Engineer: How does a nanobody grip a helical surface rich in arginine and lysine, where burying a charge without a partner is costly? The target is bacterial small ribosomal subunit protein bS20.

Target sequence: MANIKSAIKRVEVNEKKRVSNSKQLSAMRTEVKRVEKAVEANDTDNAKSLFQSASKHIDKAAQKGIIHQNAANRQKSRLANKINAL

Starting nanobody: QVQLQESGGGLVQAGGSLRLSCAASGHTSDLDYMGWFRQAPGKEREFVGAIELFDGDTSYADSVKDRFTISRDNAKNTVYLEMNNLKPEDTAVYYCAADLFYPDGAPQIYAYEYWGQGTQVTVSS

A model of the two together, with the target as the first chain:
């Protein structure tokens, strides 16, 4: 049984990467939902502030290669349009 | 927020064809990406294929490439999976999935926030 410890370690490293990416996506989705809730409440100043935070999370996810840059751009534009319609 | 409902599953003979539908309802204008996964008994859920809802770009798992086609009807918020030349190994529960964000490279289960209840496809020889 050559190198069972090495195979186990590689599985553990891949699992930590999956967990980290999942946590990044979850945090990003939370930030997007906060913007959407502020827009639903017609809270323009709060929505603008939350949009800046959401945009940073979206950009970071794209920079890390978790989401495509095109998806990042579309979602930022979608949120900005919702805020501008207030 | 978003609800997904699959339909069109059933029993089909090997070599046959079947079309699955996934209807999205709720806040569907926010969706960026819809896809199909499947799970055979005793196996992990696996990627089948997906479509980007704005550009129409599709991707497929190697095992279904050239046999399965994903299409959409944005007016009805519906995505289709056309399955041709079906094999017994295609037998599985098929799940529709969707997300606000177009995932990177190899599609992963965690990249999709919304999931349907699944529809059974059984391919007999």
């Amino acid at each position: 049984m050559a190198n069972i410890k090495s195979a186990i370690k590689r599985v553990e490293v891949n699992e930590k990467k999956r967990v980290s990416n999942s946590k990044q996506l979850s945090a990003m989705r939370t930030e997007v939902k906060r913007v959407e809730k502020a827009v639903e409440a017609n809270d323009t100043d709060n929505a603008k502030s939350l949009f800046q935070s959401a945009s940073k999370h979206i950009d970071k996810a794209a920079q890390k290669g978790i989401i495509h840059q095109n998806a990042a751009n579309r979602q930022k534009s979608r949120l900005a349009n919702k805020i501008n319609a207030l | 927020q978003v609800q997904l409902q699959e339909s069109g599953g059933g029993l089909v003979q090997a070599g046959g064809s079947l079309r699955l539908s996934c209807a999205a309802s709720g806040h569907t204008s926010d969706l960026d990406y819809m896809g199909w996964f499947r799970q055979a008994p005793g196996k992990e859920r696996e990627f089948v294929g997906a479509i980007e809802l704005f550009d129409g770009d599709t991707s497929y798992a190697d095992s279904v490439k050239d046999r399965f086609t994903i299409s959409r009807d944005n007016a009805k918020n519906t995505v289709y999976l056309e399955m041709n030349n079906l094999k017994p190994e295609d037998t599985a529960v098929y799940y529709c999935a969707a997300d606000l964000f177009y995932p990177d490279g190899a599609p992963q289960i965690y990249a999709y926030e919304y999931w349907g209840q699944g529809t059974q496809v059984t391919v007999s020889s």

Analyst: All structures and binding effects here are computed, not measured, and may be mistaken. The starting binder has no reliably predicted placement on the target. Numbering runs sequentially along each chain, without an antibody scheme.

Engineer: Does valine in place of Pro103, in the binder's CDR3 loop, make the association less stable?

Analyst: No, predicted stability is about the same. Neither version settles into a trustworthy pose, and the starting design remains the incumbent, our best so far.

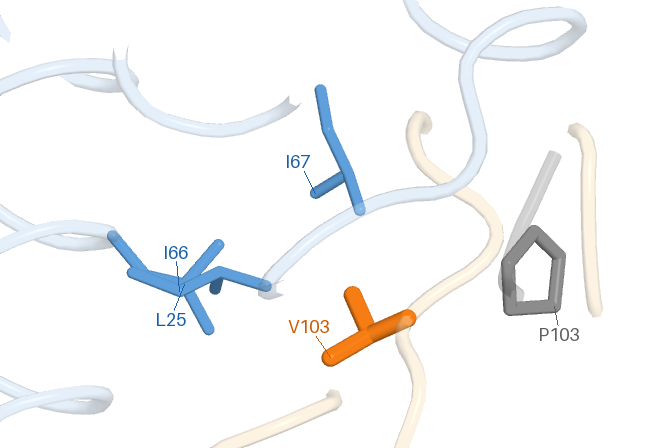
Valine in place of Pro103 with target Leu25, Ile66 and Ile67, showing the old side chain gray, the new one orange and target residues blue. Each close-up shows one of several predicted models, with close polar atoms joined by dashes; the text goes by what most predictions agree on, which may be fewer bonds.

Engineer: Does binding survive lysine in place of CDR3's Phe101 intact?

Analyst: No, it is predicted to weaken. A positive charge may be unwelcome near so basic a target, but the placement is too uncertain to tell.

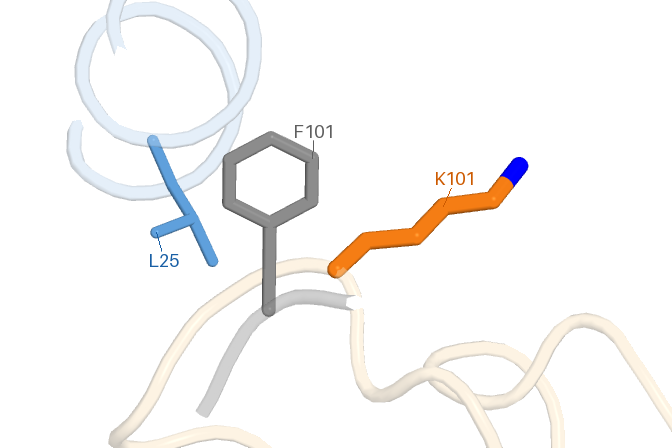
Lysine in place of Phe101 with target Leu25, the old binder laid onto the new pose.

Engineer: Is the candidate with arginine in place of Tyr102, next along the loop, a better binder than the incumbent?

Analyst: No, they are predicted to be on par. This positive charge carries no evident cost, and the pose stays unresolved.

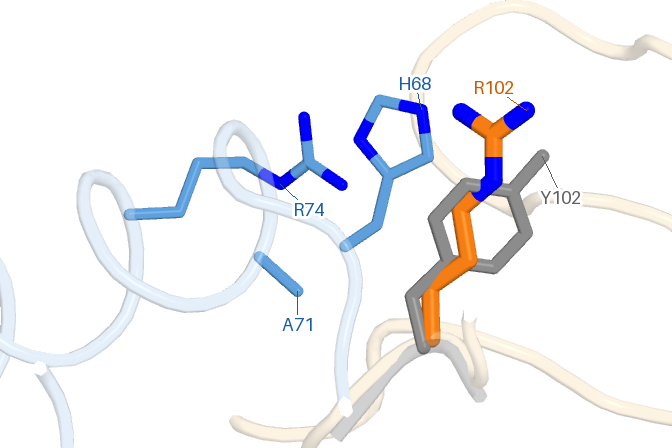
Arginine in place of Tyr102, with target His68, Ala71 and Arg74.

Engineer: Does leucine in place of Phe101 destabilize the complex?

Analyst: Yes, the modelled association becomes less stable. Leucine is hydrophobic too, so the ring's size or shape may matter, though there are no dependable contacts to check.

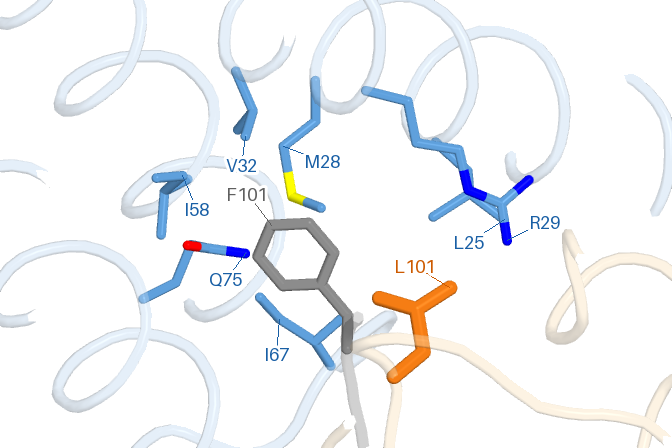
Leucine in place of Phe101, with target residues including Met28, Val32, Ile58 and Ile67.

Engineer: Does binding hold up with leucine in place of Asp55, in CDR2?

Analyst: No, predicted binding weakens. Losing an acid could hurt against a basic protein, but neither version gives a pose firm enough to support that. The starting design stands.

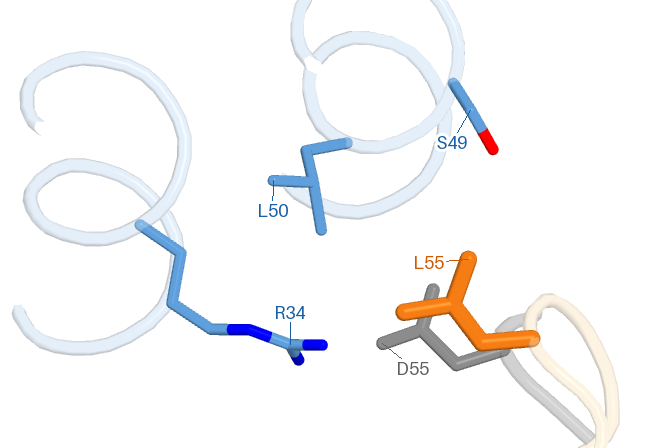
Leucine in place of Asp55 with target Arg34, Ser49 and Leu50, the old binder laid onto the new pose.

Engineer: Take tyrosine in place of Phe54 in CDR2, with glutamine in place of Tyr102 and methionine in place of Asp104 in CDR3. Is that a better binder?

Analyst: Yes, it is predicted to be better, and a defined pose appears. Binder Tyr54 rests against target Arg74. Gln102 lies against target His68, and their backbones hydrogen-bond. Met104 covers the target loop from Gly65 to His68 and makes a backbone-to-backbone hydrogen bond with Ile66.

Methionine plausibly suits that isoleucine-bearing loop better than aspartate, but no swap can take the credit alone. All three enter the new incumbent.

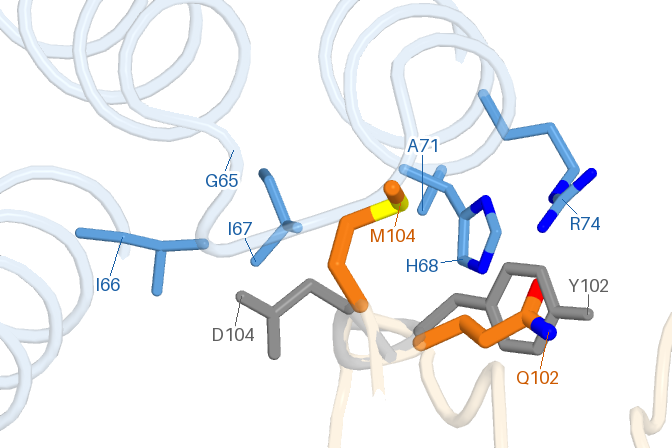
Methionine in place of Asp104 and glutamine in place of Tyr102, with target Gly65 to His68, Ala71 and Arg74.

Engineer: Within CDR3, do leucine in place of Asp99, serine in place of Tyr110 and valine in place of Tyr114 make the association less stable?

Analyst: Yes, far less stable in the prediction, and the pose becomes uncertain. In the incumbent, Asp99 forms a salt bridge with target Arg29. Tyr110 lies along target Arg18, Asn21, Ser22 and Leu25, with a backbone hydrogen bond to Arg29, while Tyr114 has no consistent contact. Losing the charge pair and the broad ring of Tyr110 could both hurt, but their shares are unknown.

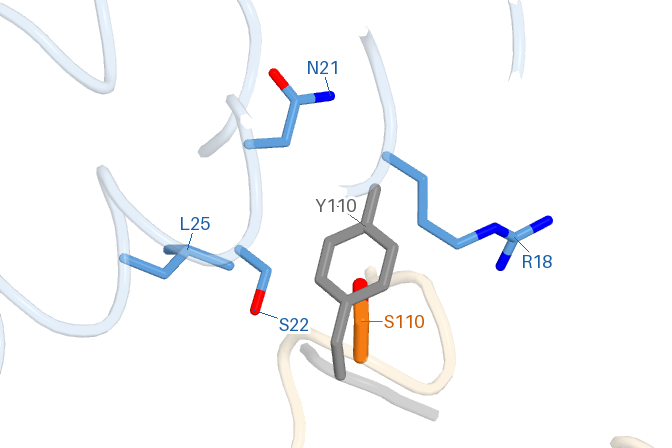
Serine in place of Tyr110 with target Arg18, Asn21, Ser22 and Leu25, the variant laid onto the earlier design's pose.

Engineer: Does binding come through valine in place of Phe101 intact?

Analyst: No, it is expected to weaken. The incumbent's ring nestles among target Met28, Val32, Ile58, Ile67 and Gln75, a mostly hydrophobic pocket. Valine is probably too short to fill it, and the binder loses its clear placement.

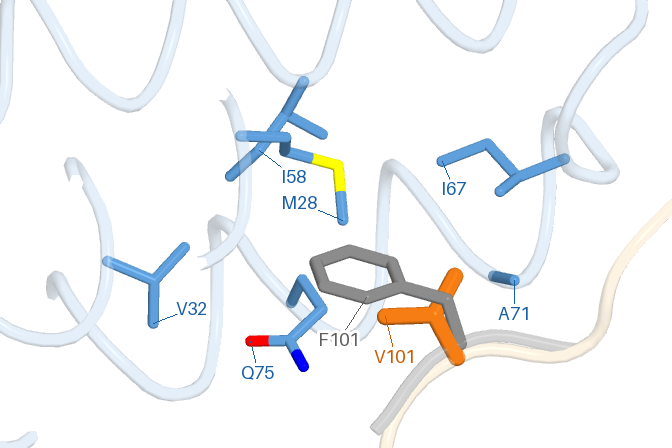
Valine in place of Phe101, with target Met28, Val32, Ile58, Ile67, Ala71 and Gln75.

Engineer: Does asparagine in place of Glu52, in CDR2, give a better binder?

Analyst: Yes, the prediction favors it, and it joins the incumbent. Glu52 has no lasting contact, and Asn52 only grazes target Arg74. Elsewhere, binder Leu100 gains packing against target Gln75, and Pro103 gains a backbone hydrogen bond to target His68. The benefit may be indirect, through how CDR3 sits.

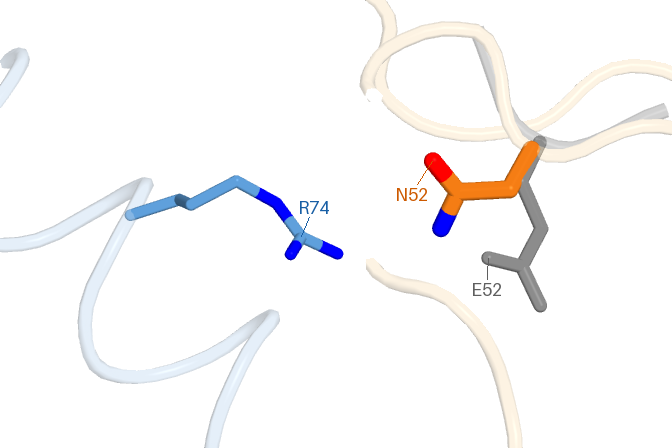
Asparagine in place of Glu52, with target Arg74.

Engineer: Is the complex less stable with isoleucine in place of CDR1's Asp30, phenylalanine in place of Leu100 and tyrosine in place of Phe101?

Analyst: Yes, predicted stability falls, and no reliable pose remains. The incumbent's Asp30 forms salt bridges with target Arg78 and Lys82, despite sitting near the like-charged Glu36. Isoleucine cannot replace those. Leu100 lies against target Gln75, where a ring might crowd, and tyrosine brings a hydroxyl to Phe101's oily pocket. Any of these could be responsible.

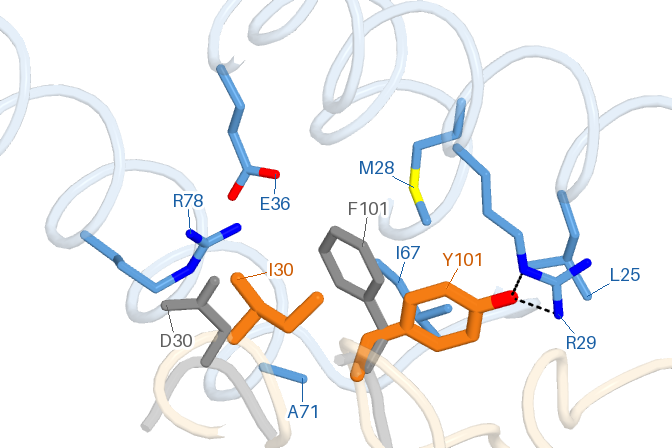
Tyrosine in place of Phe101 and isoleucine in place of Asp30, with target residues including Met28, Glu36, Ile67 and Arg78.

Engineer: Does binding survive glutamine in place of Gly105, in CDR3?

Analyst: Yes, and the predicted improvement is large, making this the incumbent. The contacts don't explain it: neither residue touches the target consistently, and binder Leu100 even loses its packing against target Gln75. Replacing a flexible glycine may restrain the loop, but that is conjecture.

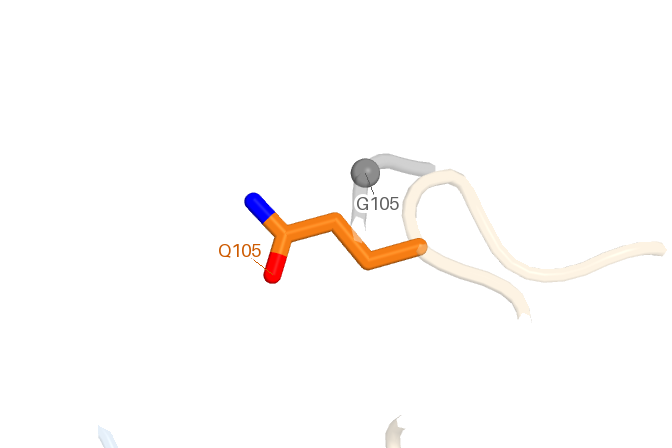
Glutamine in place of Gly105, with no target residue close enough to be drawn.

Engineer: On this incumbent, does valine in place of Pro103 make a better binder?

Analyst: No, a far poorer one by prediction. Proline's backbone hydrogen bond to target His68 goes, and valine leans on target Leu25 instead. Binder Phe101 loses target Ala71 and Ala72, and binder Glu113 loses its salt bridge with target Arg29, although Tyr110 gains a backbone hydrogen bond there.

Proline's ring may hold the loop in its binding shape. The same swap is neutral in the starting design, perhaps because that has no settled fit to disturb.

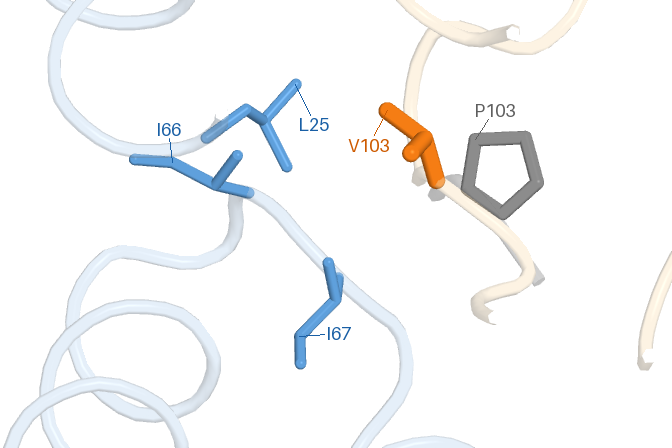
Valine in place of Pro103, with target Leu25, Ile66 and Ile67.

Engineer: Does glutamine in place of Asp99 make the association less stable?

Analyst: Yes, much less stable in the model. The salt bridge with target Arg29 shrinks to a glancing contact. Glutamine is polar but neutral, so this single swap suggests that the negative charge matters, consistent with the earlier candidate carrying leucine here.

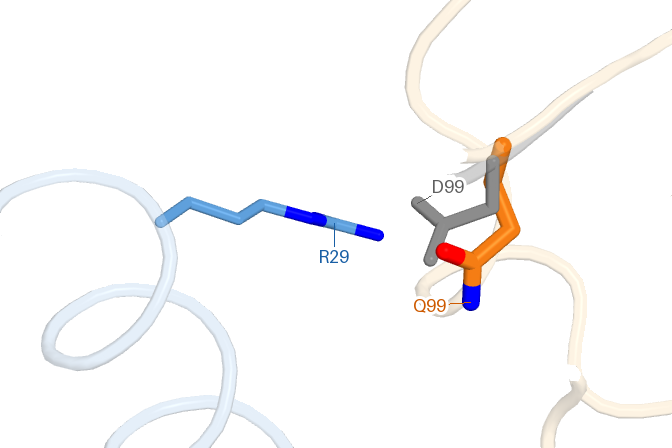
Glutamine in place of Asp99, with target Arg29.

Engineer: Does binding stay intact with isoleucine in place of Asp30, methionine in place of Gln102 and phenylalanine in place of Tyr110?

Analyst: No, it is predicted to weaken sharply. Ile30 keeps the backbone hydrogen bond to target Gln75 and the packing against Arg78. It sheds the repulsion from Glu36, but also the salt bridge with Lys82.

Met102 and Phe110 retain their predecessors' contacts, and Phe110 adds a backbone hydrogen bond to target Arg29. Binder Leu100 reaches target Val32, while Phe101 loses Ala71 and Ala72. The missing salt bridge is a suspect, but no candidate isolates it.

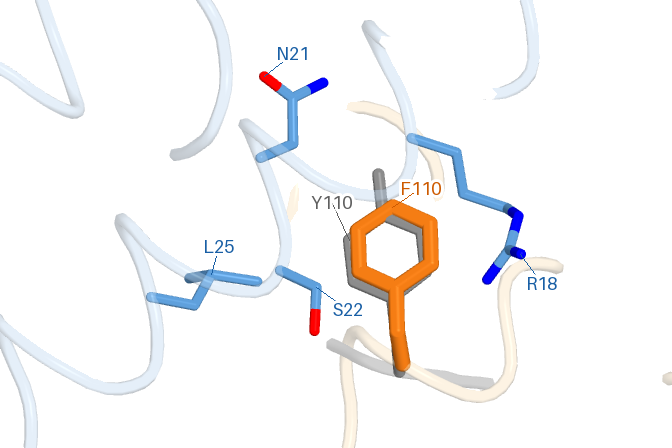
Phenylalanine in place of Tyr110, with target Arg18, Asn21, Ser22 and Leu25.

Engineer: Is the version with isoleucine in place of Phe101 a better binder?

Analyst: No, its computed binding is far poorer. Isoleucine still meets target Met28, Ile67, Ala71 and Gln75, but misses Val32, Ile58 and Ala72. Binder Asp30 loses its backbone hydrogen bond to Gln75 and Glu113 its salt bridge with Arg29, while Tyr110 gains a backbone hydrogen bond to Arg29. As with leucine and valine, a smaller aliphatic group seems unable to replace the flat ring.

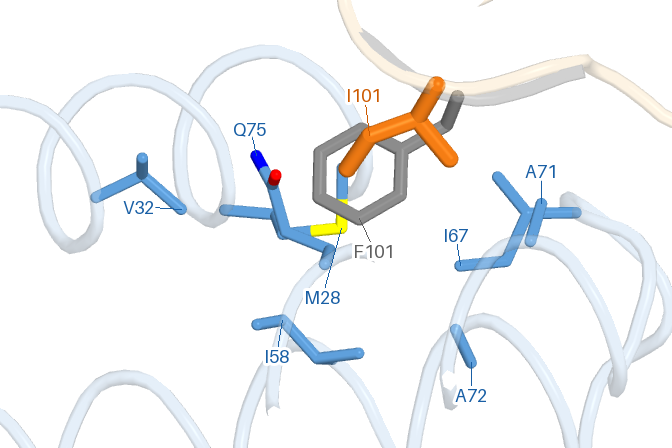
Isoleucine in place of Phe101, with target Met28, Val32, Ile58, Ile67, Ala71, Ala72 and Gln75.

Engineer: Does alanine in place of Pro103 destabilize the association?

Analyst: Yes, it is predicted to be less stable, though by less than with valine. Alanine merely brushes target Ile66, Ile67 and His68, without proline's hydrogen bond, and binder Phe101, Glu113 and Tyr110 change contacts as they do with valine. Both replacements still have a backbone carbonyl to offer, so proline's contribution is probably the loop's geometry.

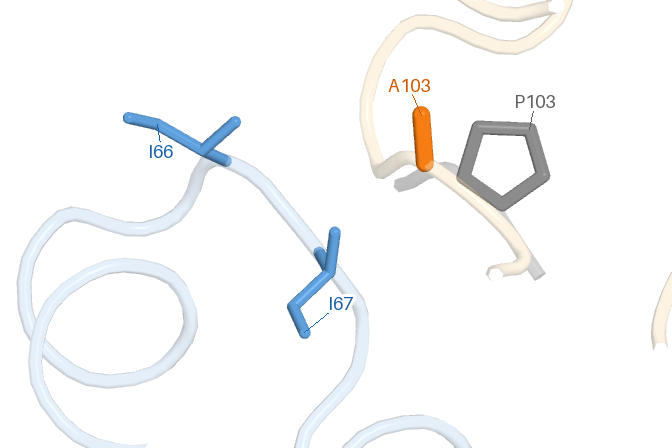
Alanine in place of Pro103, with target Ile66 and Ile67.

Engineer: Which design is best overall, and what does this target want from a binder?

Analyst: The incumbent carrying Asn52, Tyr54, Gln102, Met104 and Gln105. It is predicted to bind far better than the start, with a confidently modelled interface.

Final sequence: QVQLQESGGGLVQAGGSLRLSCAASGHTSDLDYMGWFRQAPGKEREFVGAINLYDGDTSYADSVKDRFTISRDNAKNTVYLEMNNLKPEDTAVYYCAADLFQPMQAPQIYAYEYWGQGTQVTVSS

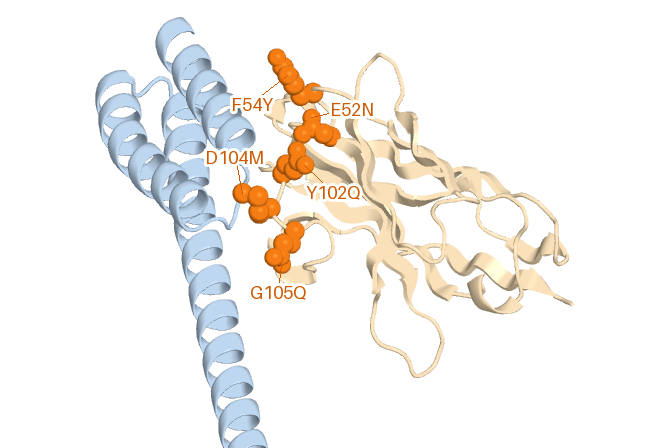
The whole final complex, target pale blue and binder pale orange, with side chains that differ from the start as orange spheres.

Analyst: The predictions favor a hydrophobic center ringed by acids. Binder Phe101 fills the pocket around target Met28, Val32, Ile58 and Ile67. Gln102, Pro103 and Met104 hold the target's Gly65 to His68 loop through backbone hydrogen bonds and packing, with proline apparently setting the shape. Aromatic Tyr110 covers the helix face from target Arg18 to Leu25, and Tyr54 meets target Arg74.

Among the acids, binder Asp99 pairs with target Arg29, Glu113 with Arg29 and Lys33, Asp32 with Arg74, and Asp30 with Lys82, though only Asp99 is tested alone. Neutral amides are favored at binder positions 52 and 105 despite little or no contact.

The predictions argue against smaller aliphatic or positively charged side chains at binder position 101, against replacing Pro103 once the loop is seated, and against neutralizing the acid that faces target Arg29.